# Nanobody mutants against a SpoOB alpha-helical domain-containing protein

The target was a SpoOB alpha-helical domain-containing protein from Planococcaceae.

Target sequence: MRDTIEINDLLRTINHDALNRLQVMQMNLDLGRTDEVRRLIEEYSLRCQHFFRLNNVGFKKTNNWLETIHMHHPELKATYEVVGNRKATVEQDEEMVMMFQAFTAQMKERFIGYHDQLMHVVFSMDNPLHISIQLVGNWSDLKVISCGQDTEFTTEVQEYTKTSLKLEVVERREQE

Starting nanobody, numbered sequentially rather than by an antibody scheme: EVQLVESGGGLVQAGGSLRLSCVASGITISSFSLAWYRQPPGNERDWVATIISGYASYADSVKGRFTVSRDNAKNTLYLQMNSLEPEDTATYYCWDGPFQIWGQGTLVTVSS

A model of the two together, with the target as the first chain:
């Protein structure tokens, strides 16, 4: 079932984030910190570029999920970057969304409240496709994580501590 | 808190080599992904290479000539640049993905 996100609520969230960033830039200008303003502009520009790049490489459903996850899991802050130019298939995009949904639902159940969780994702659009995920938080237990889907990708847990989870999601090889 | 400091830039002849370093200082909670970007004079920053979890990705323009690596004990990222071309002239910046922090940059000039 799709989440019941109203378009106006999403637009309001986007505009609120933009306004906050502009206010921080203005404050730094008022303080004479022009180098900091340049850094903030480059940071936001890069974030926006990665949004368009993720769509362009075929992870549109995944991008929609990443951009909206905070509306259903306010404690989870997600960022991502895209490197390389190879394209994903629709099937790869669909399996990626399902993987994110399953893994984050499991981690949400273990989350010790009142602390932010941070998720950073690197989409390496090369041969093979390689998606690297770090989740930082505070978990109540270290039960095994099932990522489920393995038709398009294989998933390996690289690190799993009380405060950090690192996953590597790699395209399955079918040919030599 | 976390700061990235690049070094190793300079003037080099075409065909030459340089090794850049980026040292993270302060309290580092995680250095999950680290990248090199470069900004040619009068242009925007372009992605060069990223290293995460022991693998690396490269921009097409530098594949086979540049190698990114890191020393996890020192939170240091390296960029080995070989077969340098005048088009590689730029200020090179280190980027920490999770913290979204830039370094101050180091200038590389490749002369013909």
């Amino acid at each position: 079932m799709r989440d019941t996100i109203e378009i106006n609520d999403l637009l309001r969230t986007i505009n609120h984030d933009a306004l906050n960033r502009l206010q921080v830039m203005q404050m730094n200008l008022d303080l004479g910190r022009t180098d900091e303003v340049r850094r903030l502009i480059e940071e936001y520009s890069l974030r926006c570029q990665h949004f368009f790049r993720l769509n362009n490489v075929g992870f549109k459903k995944t991008n929609n999920w990443l951009e909206t996850i905070h509306m259903h899991h306010p404690e989870l802050k997600a960022t991502y970057e895209v490197v390389g130019n190879r394209k994903a298939t629709v099937e790869q995009d669909e399996e990626m969304v399902m993987m994110f949904q399953a893994f984050t639902a499991q981690m949400k159940e273990r989350f010790i409240g009142y602390h932010d969780q941070l998720m950073h994702v690197v989409f390496s659009m090369d041969n093979p496709l390689h998606i690297s995920i770090q989740l930082v938080g505070n978990w109540s237990d270290l039960k095994v994580i099932s990522c489920g889907q393995d038709t398009e990708f294989t998933t390996e847990v690289q690190e799993y501590t009380k405060t950090s989870l690192k996953l590597e999601v790699v395209e399955r090889r079918e040919q030599e | 808190e976390v700061q990235l400091v690049e070094s190793g830039g300079g003037l080099v002849q075409a065909g030459g080599s340089l090794r850049l370093s980026c040292v993270a200082s302060g309290i580092t909670i995680s250095s999950f992904s680290l990248a090199w970007y470069r900004q040619p004079p009068g242009n925007e920053r372009d992605w060069v290479a990223t290293i995460i979890s022991g693998y690396a990705s490269y921009a097409d323009s530098v594949k086979g000539r540049f190698t990114v690596s890191r020393d996890n004990a020192k939170n240091t990222l390296y960029l080995q640049m070989n077969s340098l071309e005048p088009e590689d002239t730029a200020t090179y910046y280190c980027w920490d993905g999770p913290f979204q922090i830039w370094g101050q940059g180091t200038l590389v000039t490749v002369s013909s």

All structures and outcomes below were computed predictions, plausible but never checked by measurement.

## CDR1 and CDR2 on the target's strands

Phe32Asp + Ser33Thr, applied to the starting nanobody, yielded a looser predicted binder. In CDR1, Phe32 had rested against target His120, Ser132, Ile133, Gln134 and Lys166, while Ser33 had hydrogen-bonded to target Glu81. The mutant could not be placed reliably on the target. Trading a broad ring for a small charged group probably cost packing, although the effects of the two mutations could not be separated.

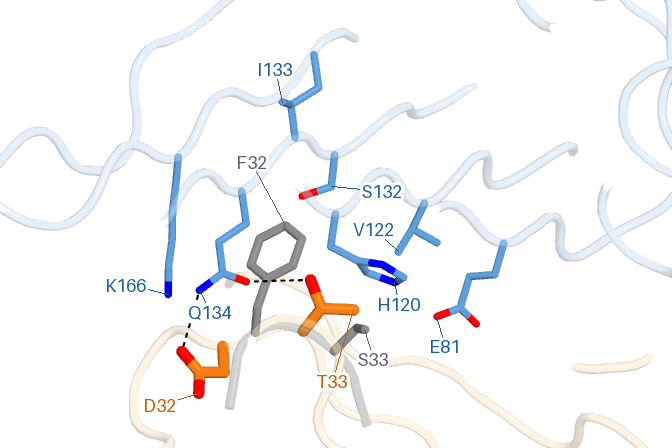
Phe32Asp + Ser33Thr near target Glu81, His120, Gln134 and Lys166, with old side chains in gray, new ones in orange and target residues in blue. Dashes in these pictures mark polar contacts in a single prediction; some don't hold up in repeat predictions, and the text doesn't count them.

Once Gly54Glu was introduced, the nanobody became a weaker binder in the model. Gly54, in CDR2, had made no lasting contact with the target, and the mutant's position was uncertain, so contacts did not explain the loss.

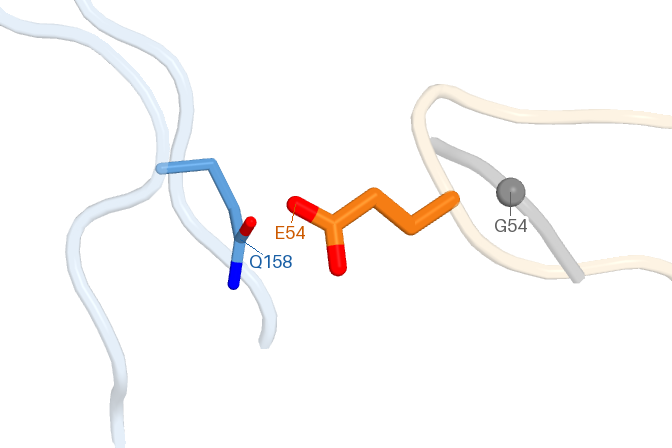
Gly54Glu, shown with target Gln158.

The Tyr55Glu mutant was predicted to bind more weakly than the working design, still the starting sequence. Tyr55 of CDR2 had hydrogen-bonded to target Ser124 and Ser132 and lain against Ser124 and His130. No dependable complex emerged with glutamate, which can accept hydrogen bonds but lacks the ring's reach and flat surface.

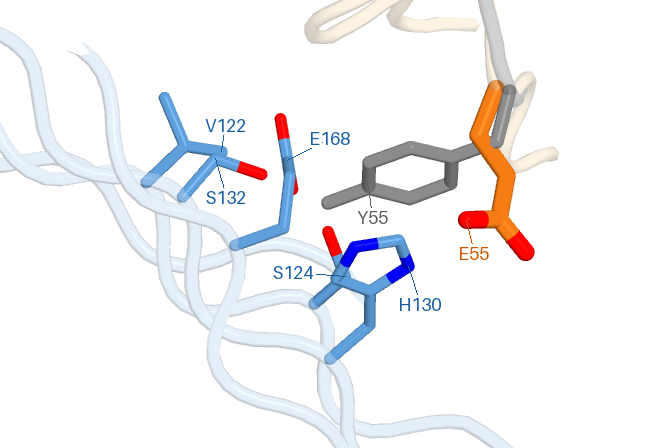
Tyr55Glu overlaid on the earlier design's pose, near target Ser124, His130 and Ser132.

For predicted binding, Tyr55Met was detrimental. Methionine offered a flexible, nonpolar chain in place of the ring on target His130, with no hydroxyl for the two target serines, and the mutant's placement was unresolved. Hydrophobic character alone appeared insufficient here.

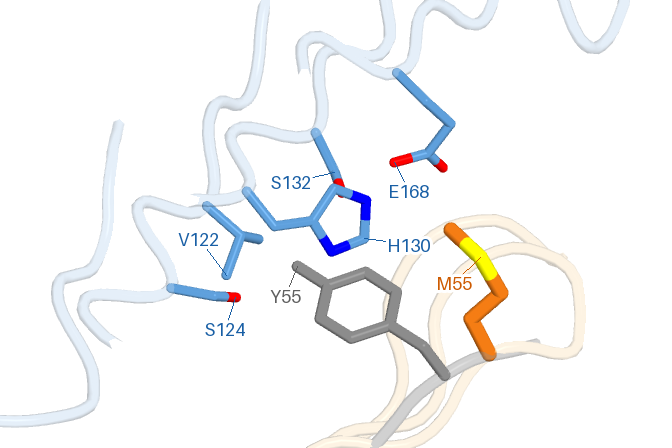
Tyr55Met among target Val122, Ser124, His130, Ser132 and Glu168.

## CDR3 and its neighboring loops

Phe99Leu yielded a tighter predicted binder and was carried into the working design. Neither phenylalanine nor leucine at this CDR3 position kept a steady contact with the target. The smaller side chain may have helped the loop settle, but the contacts themselves offered no explanation.

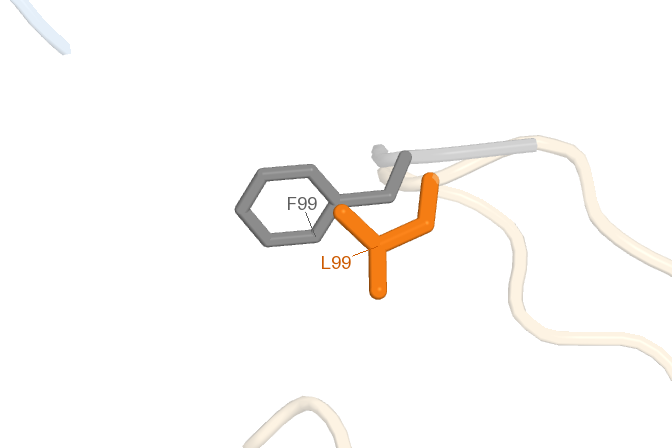
Phe99Leu, with no target residue near enough to be drawn.

With Tyr55Ala + Pro98Arg introduced, the nanobody was expected to bind far more weakly. In the working design, Tyr55 now packed only against target His130, and Pro98 of CDR3 sat on target His120. The mutant had no trustworthy bound arrangement. Alanine removed the ring, while arginine replaced a compact, rigid residue with a long, charged one; either or both could have been responsible.

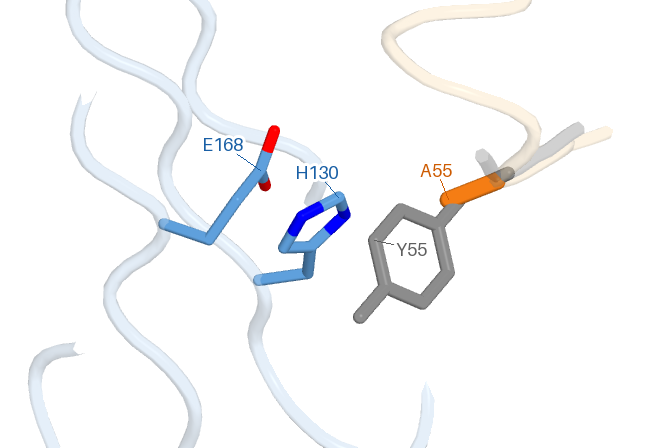
The Tyr55Ala mutation beside target His130 and Glu168.

The Ser33Thr + Pro98Ser mutant was modelled as a much weaker binder than the working design. It altered both the hydrogen-bond partner of target Glu81 and the proline against target His120, and the model could not settle on a complex. Threonine kept a hydroxyl but added a methyl group that may have crowded the site, while serine gave up proline's backbone restraint. Neither mutation was tested alone.

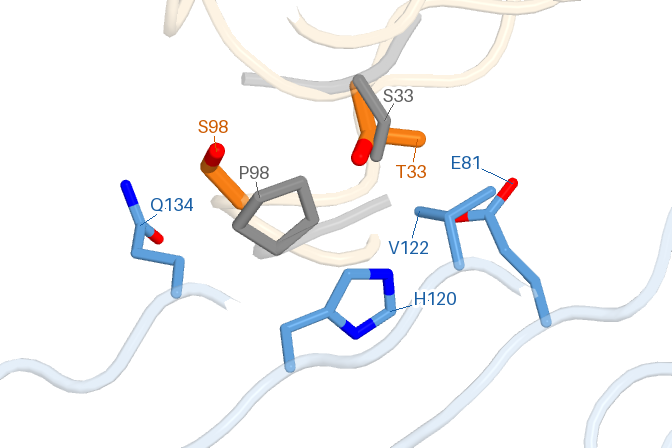
Ser33Thr + Pro98Ser superimposed on the earlier design's pose, with target Glu81, His120, Val122 and Gln134.

## CDR2 around target Ser124 and His130

Tyr55Asn was detrimental to computed binding. Where tyrosine had packed against target His130, the shorter asparagine only grazed it. Together with the glutamate and methionine mutants, this suggested that the position needed the size and flat face of a ring, which neither a polar group nor a flexible nonpolar chain supplied.

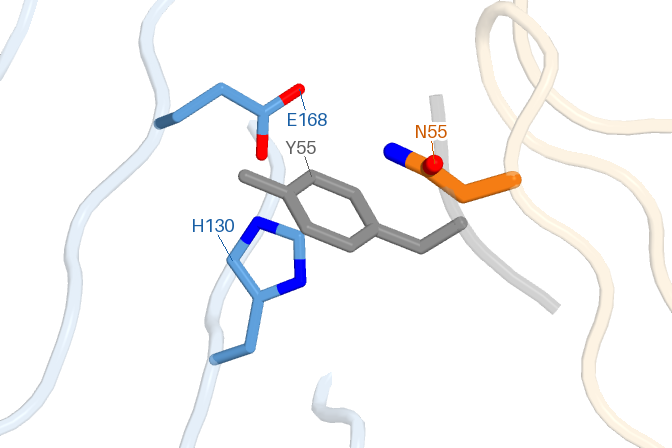
Tyr55Asn next to target His130 and Glu168.

Ile52Trp + Gly54Glu, applied to the working design, yielded a far tighter predicted binder. Ile52 had touched only target Val122, whereas Trp52 spread across Val83, Val122 and Ser124 and hydrogen-bonded to Ser132. An indole suits such a patch of valines and serines because it combines a wide nonpolar face with an NH donor. Elsewhere, binder Tyr55 gained packing against target Glu168, and binder Ser31 lost a hydrogen bond to target Lys166.

Glu54, like the glycine before it, made no persistent contact, and on its own it had been unfavorable in the starting sequence. Tryptophan was therefore the likelier source of the gain, though it was never tested alone. Both mutations joined Phe99Leu in the working design.

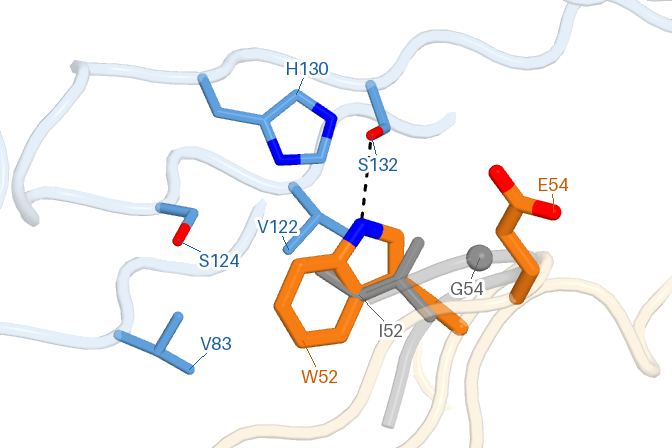
Ile52Trp + Gly54Glu with target Val83, Val122, Ser124, His130 and Ser132.

## CDR1 and the surface around target His120

Once Phe32Thr was introduced, predicted binding became far weaker. The phenylalanine had still covered target His120, Ser132, Ile133, Gln134 and Lys166, and the threonine mutant could not be positioned with any certainty. A short, branched side chain presumably could not bridge these neighboring strands as the ring had.

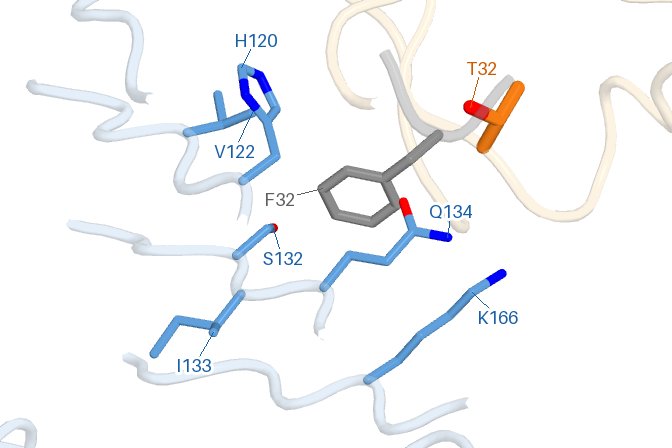
Phe32Thr amid target His120, Ser132, Ile133, Gln134 and Lys166.

The Phe32Tyr + Pro98Arg mutant was a far weaker binder than the working design in the prediction. Both original residues had leaned on target His120, with Phe32 also covering the patch around Gln134, and no reliable complex was obtained without them. Tyrosine kept the ring but added a hydroxyl that might have been hard to accommodate. However, Pro98Arg had already appeared in another unfavorable pair, so the loss could not be assigned to tyrosine.

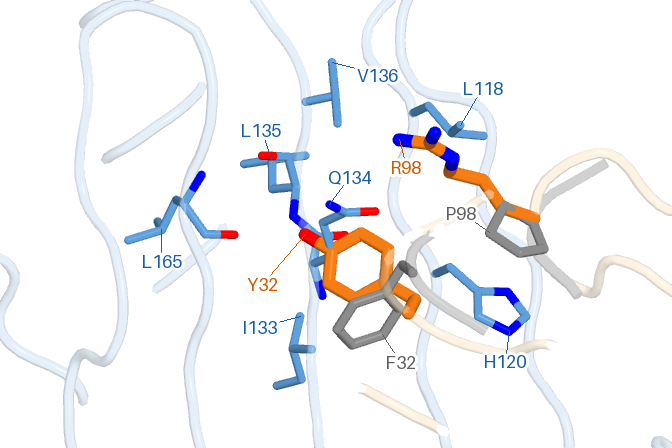
Phe32Tyr + Pro98Arg laid over the earlier design's pose, with target residues including Leu118, His120, Ile133 and Gln134.

For modelled binding, Ser33Arg was strongly detrimental. Serine had hydrogen-bonded to target Glu81, and although arginine can in principle form a salt bridge with glutamate, the mutant found no well-defined position. The likely problem was space: a partner within reach of serine leaves little room for so long a side chain, whatever its charge.

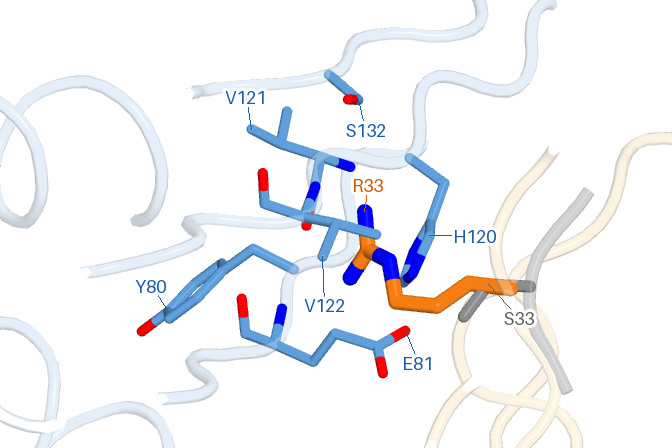
Ser33Arg overlaid on the earlier design's pose, near target Glu81, His120 and Val122.

Ile29Val yielded a binder predicted to hold the target more tightly, and it was kept in the working design. This CDR1 residue had no stable target contact before or after it was shortened by one carbon. Any effect was presumably indirect, perhaps through the shape of the loop carrying Phe32 and Ser33.

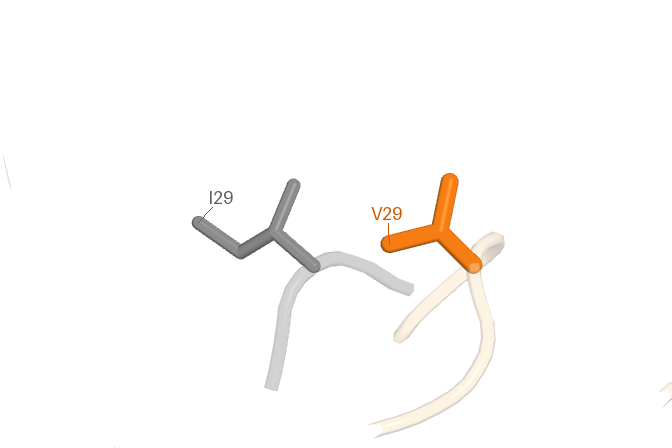
Ile29Val, with the old binder laid onto the new pose and no target residue close enough to show.

## The three loops across the strand surface

After Ser53Lys was introduced, the nanobody became a much weaker predicted binder. Ser53 of CDR2 had only brushed target Glu168, and the lysine mutant gave no credible bound structure. As at position 33, a nearby target glutamate was not enough to make a positive charge useful. The long side chain may have crowded the interface or disturbed the loop beside Trp52.

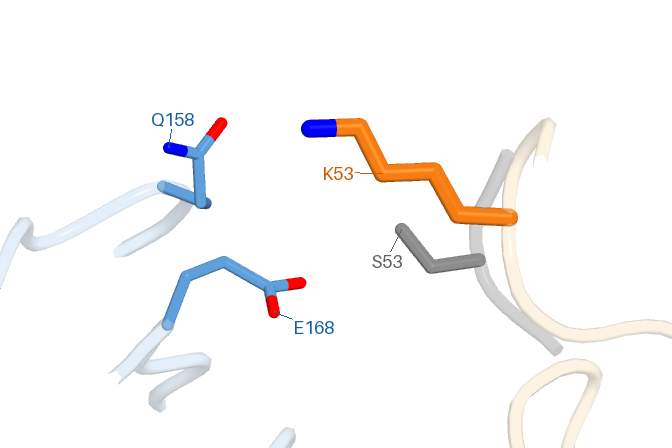
Ser53Lys superimposed on the earlier design's pose, with target Gln158 and Glu168.

The Pro98Thr mutant was computed to bind more weakly than the working design. Proline had packed against target His120 and made a backbone hydrogen bond to target Thr79, whereas threonine merely skimmed His120 and Gln134. Hydrogen bonds also disappeared between binder Ser33 and target His120, and between binder Trp102 and the backbone of target Glu42. These wider losses suggested that proline's rigid ring helped to align the interface beyond its own contacts.

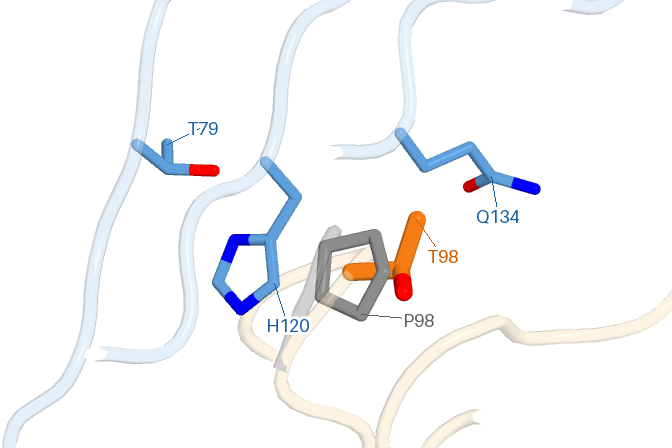
Pro98Thr beside target Thr79, His120 and Gln134.

Phe32Val was highly detrimental to predicted binding. In the working design, the ring lay across target Val122, Ser132, Ile133, Gln134 and Lys166; with valine, the binding mode was left undetermined. Valine is nonpolar but shaped like threonine, and the large loss with each pointed to a need for phenylalanine's reach and flat surface.

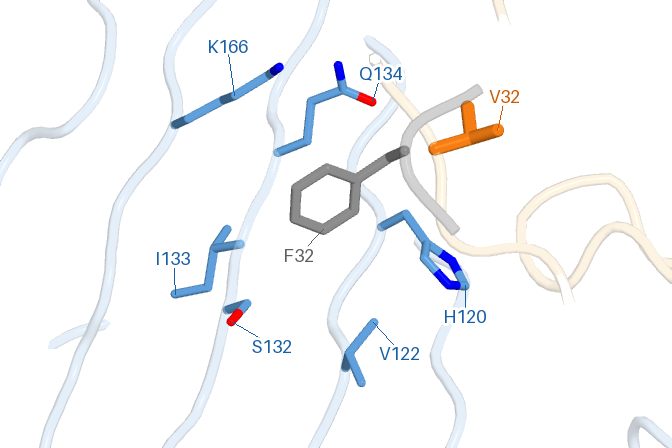
Phe32Val laid over the earlier design's pose, among target Val122, Ser132, Ile133, Gln134 and Lys166.

Ser57His, applied to the working design, yielded a far looser binder in the model. Ser57 of CDR2 had sat against target Val83, which binder Trp47 and Trp52 also touched. The histidine mutant could not be placed convincingly, possibly because its ring did not fit this already occupied part of the interface.

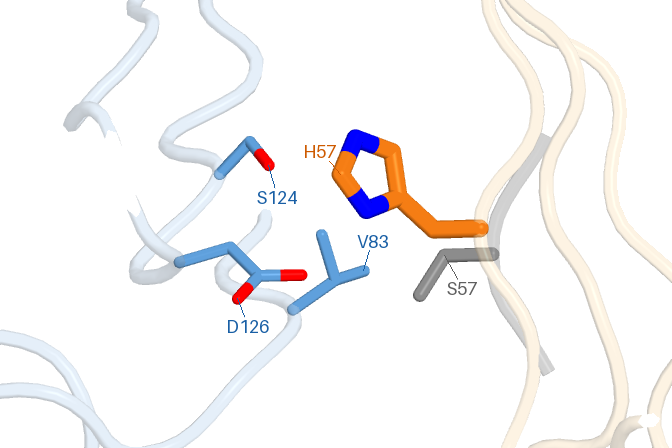
Ser57His with target Val83, Ser124 and Asp126.

## The whole interface

The best design overall carried Ile29Val + Ile52Trp + Gly54Glu + Phe99Leu. It was predicted to bind far better than the starting nanobody, and its interface was modelled with confidence.

Final sequence: EVQLVESGGGLVQAGGSLRLSCVASGITVSSFSLAWYRQPPGNERDWVATIWSEYASYADSVKGRFTVSRDNAKNTLYLQMNSLEPEDTATYYCWDGPLQIWGQGTLVTVSS

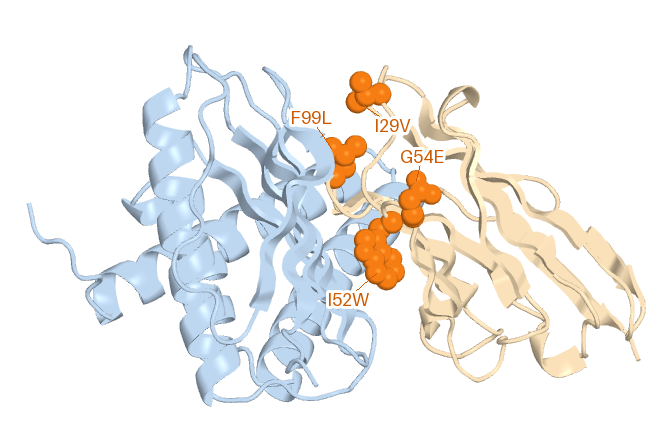
The whole final complex, with the target in pale blue, the binder in pale orange and side chains that differ from the start as orange spheres.

The predictions favored broad aromatic side chains on the target's strands: Phe32 over the patch around target Ile133 and Gln134, Trp52 across target Val83, Val122 and Ser124 with a hydrogen bond to Ser132, and Tyr55 against target His130 and Glu168. Between these rings they favored compact residues. Ser33 hydrogen-bonded to target Glu81 and His120, Ser57 fitted against target Val83, and Pro98 engaged target Thr79 and His120. Outside the direct contacts, valine was preferred to isoleucine at position 29 and leucine to phenylalanine at 99.

On the target's helix, binder Tyr37, Trp95 and Trp102 gathered around Leu46, and binder Arg45 formed a salt bridge with Glu42. Binder Trp47 and Gln100 added packing on target Val83 and Thr79, respectively. None of these binder positions was mutated, so their preferences remained untested.

The predictions argued against replacing the rings at 32 and 55 with smaller, nonaromatic side chains, and against giving up the proline at 98. They also disfavored swapping the serines at 33, 53 and 57 for bulky or positively charged residues, even where a target glutamate lay nearby.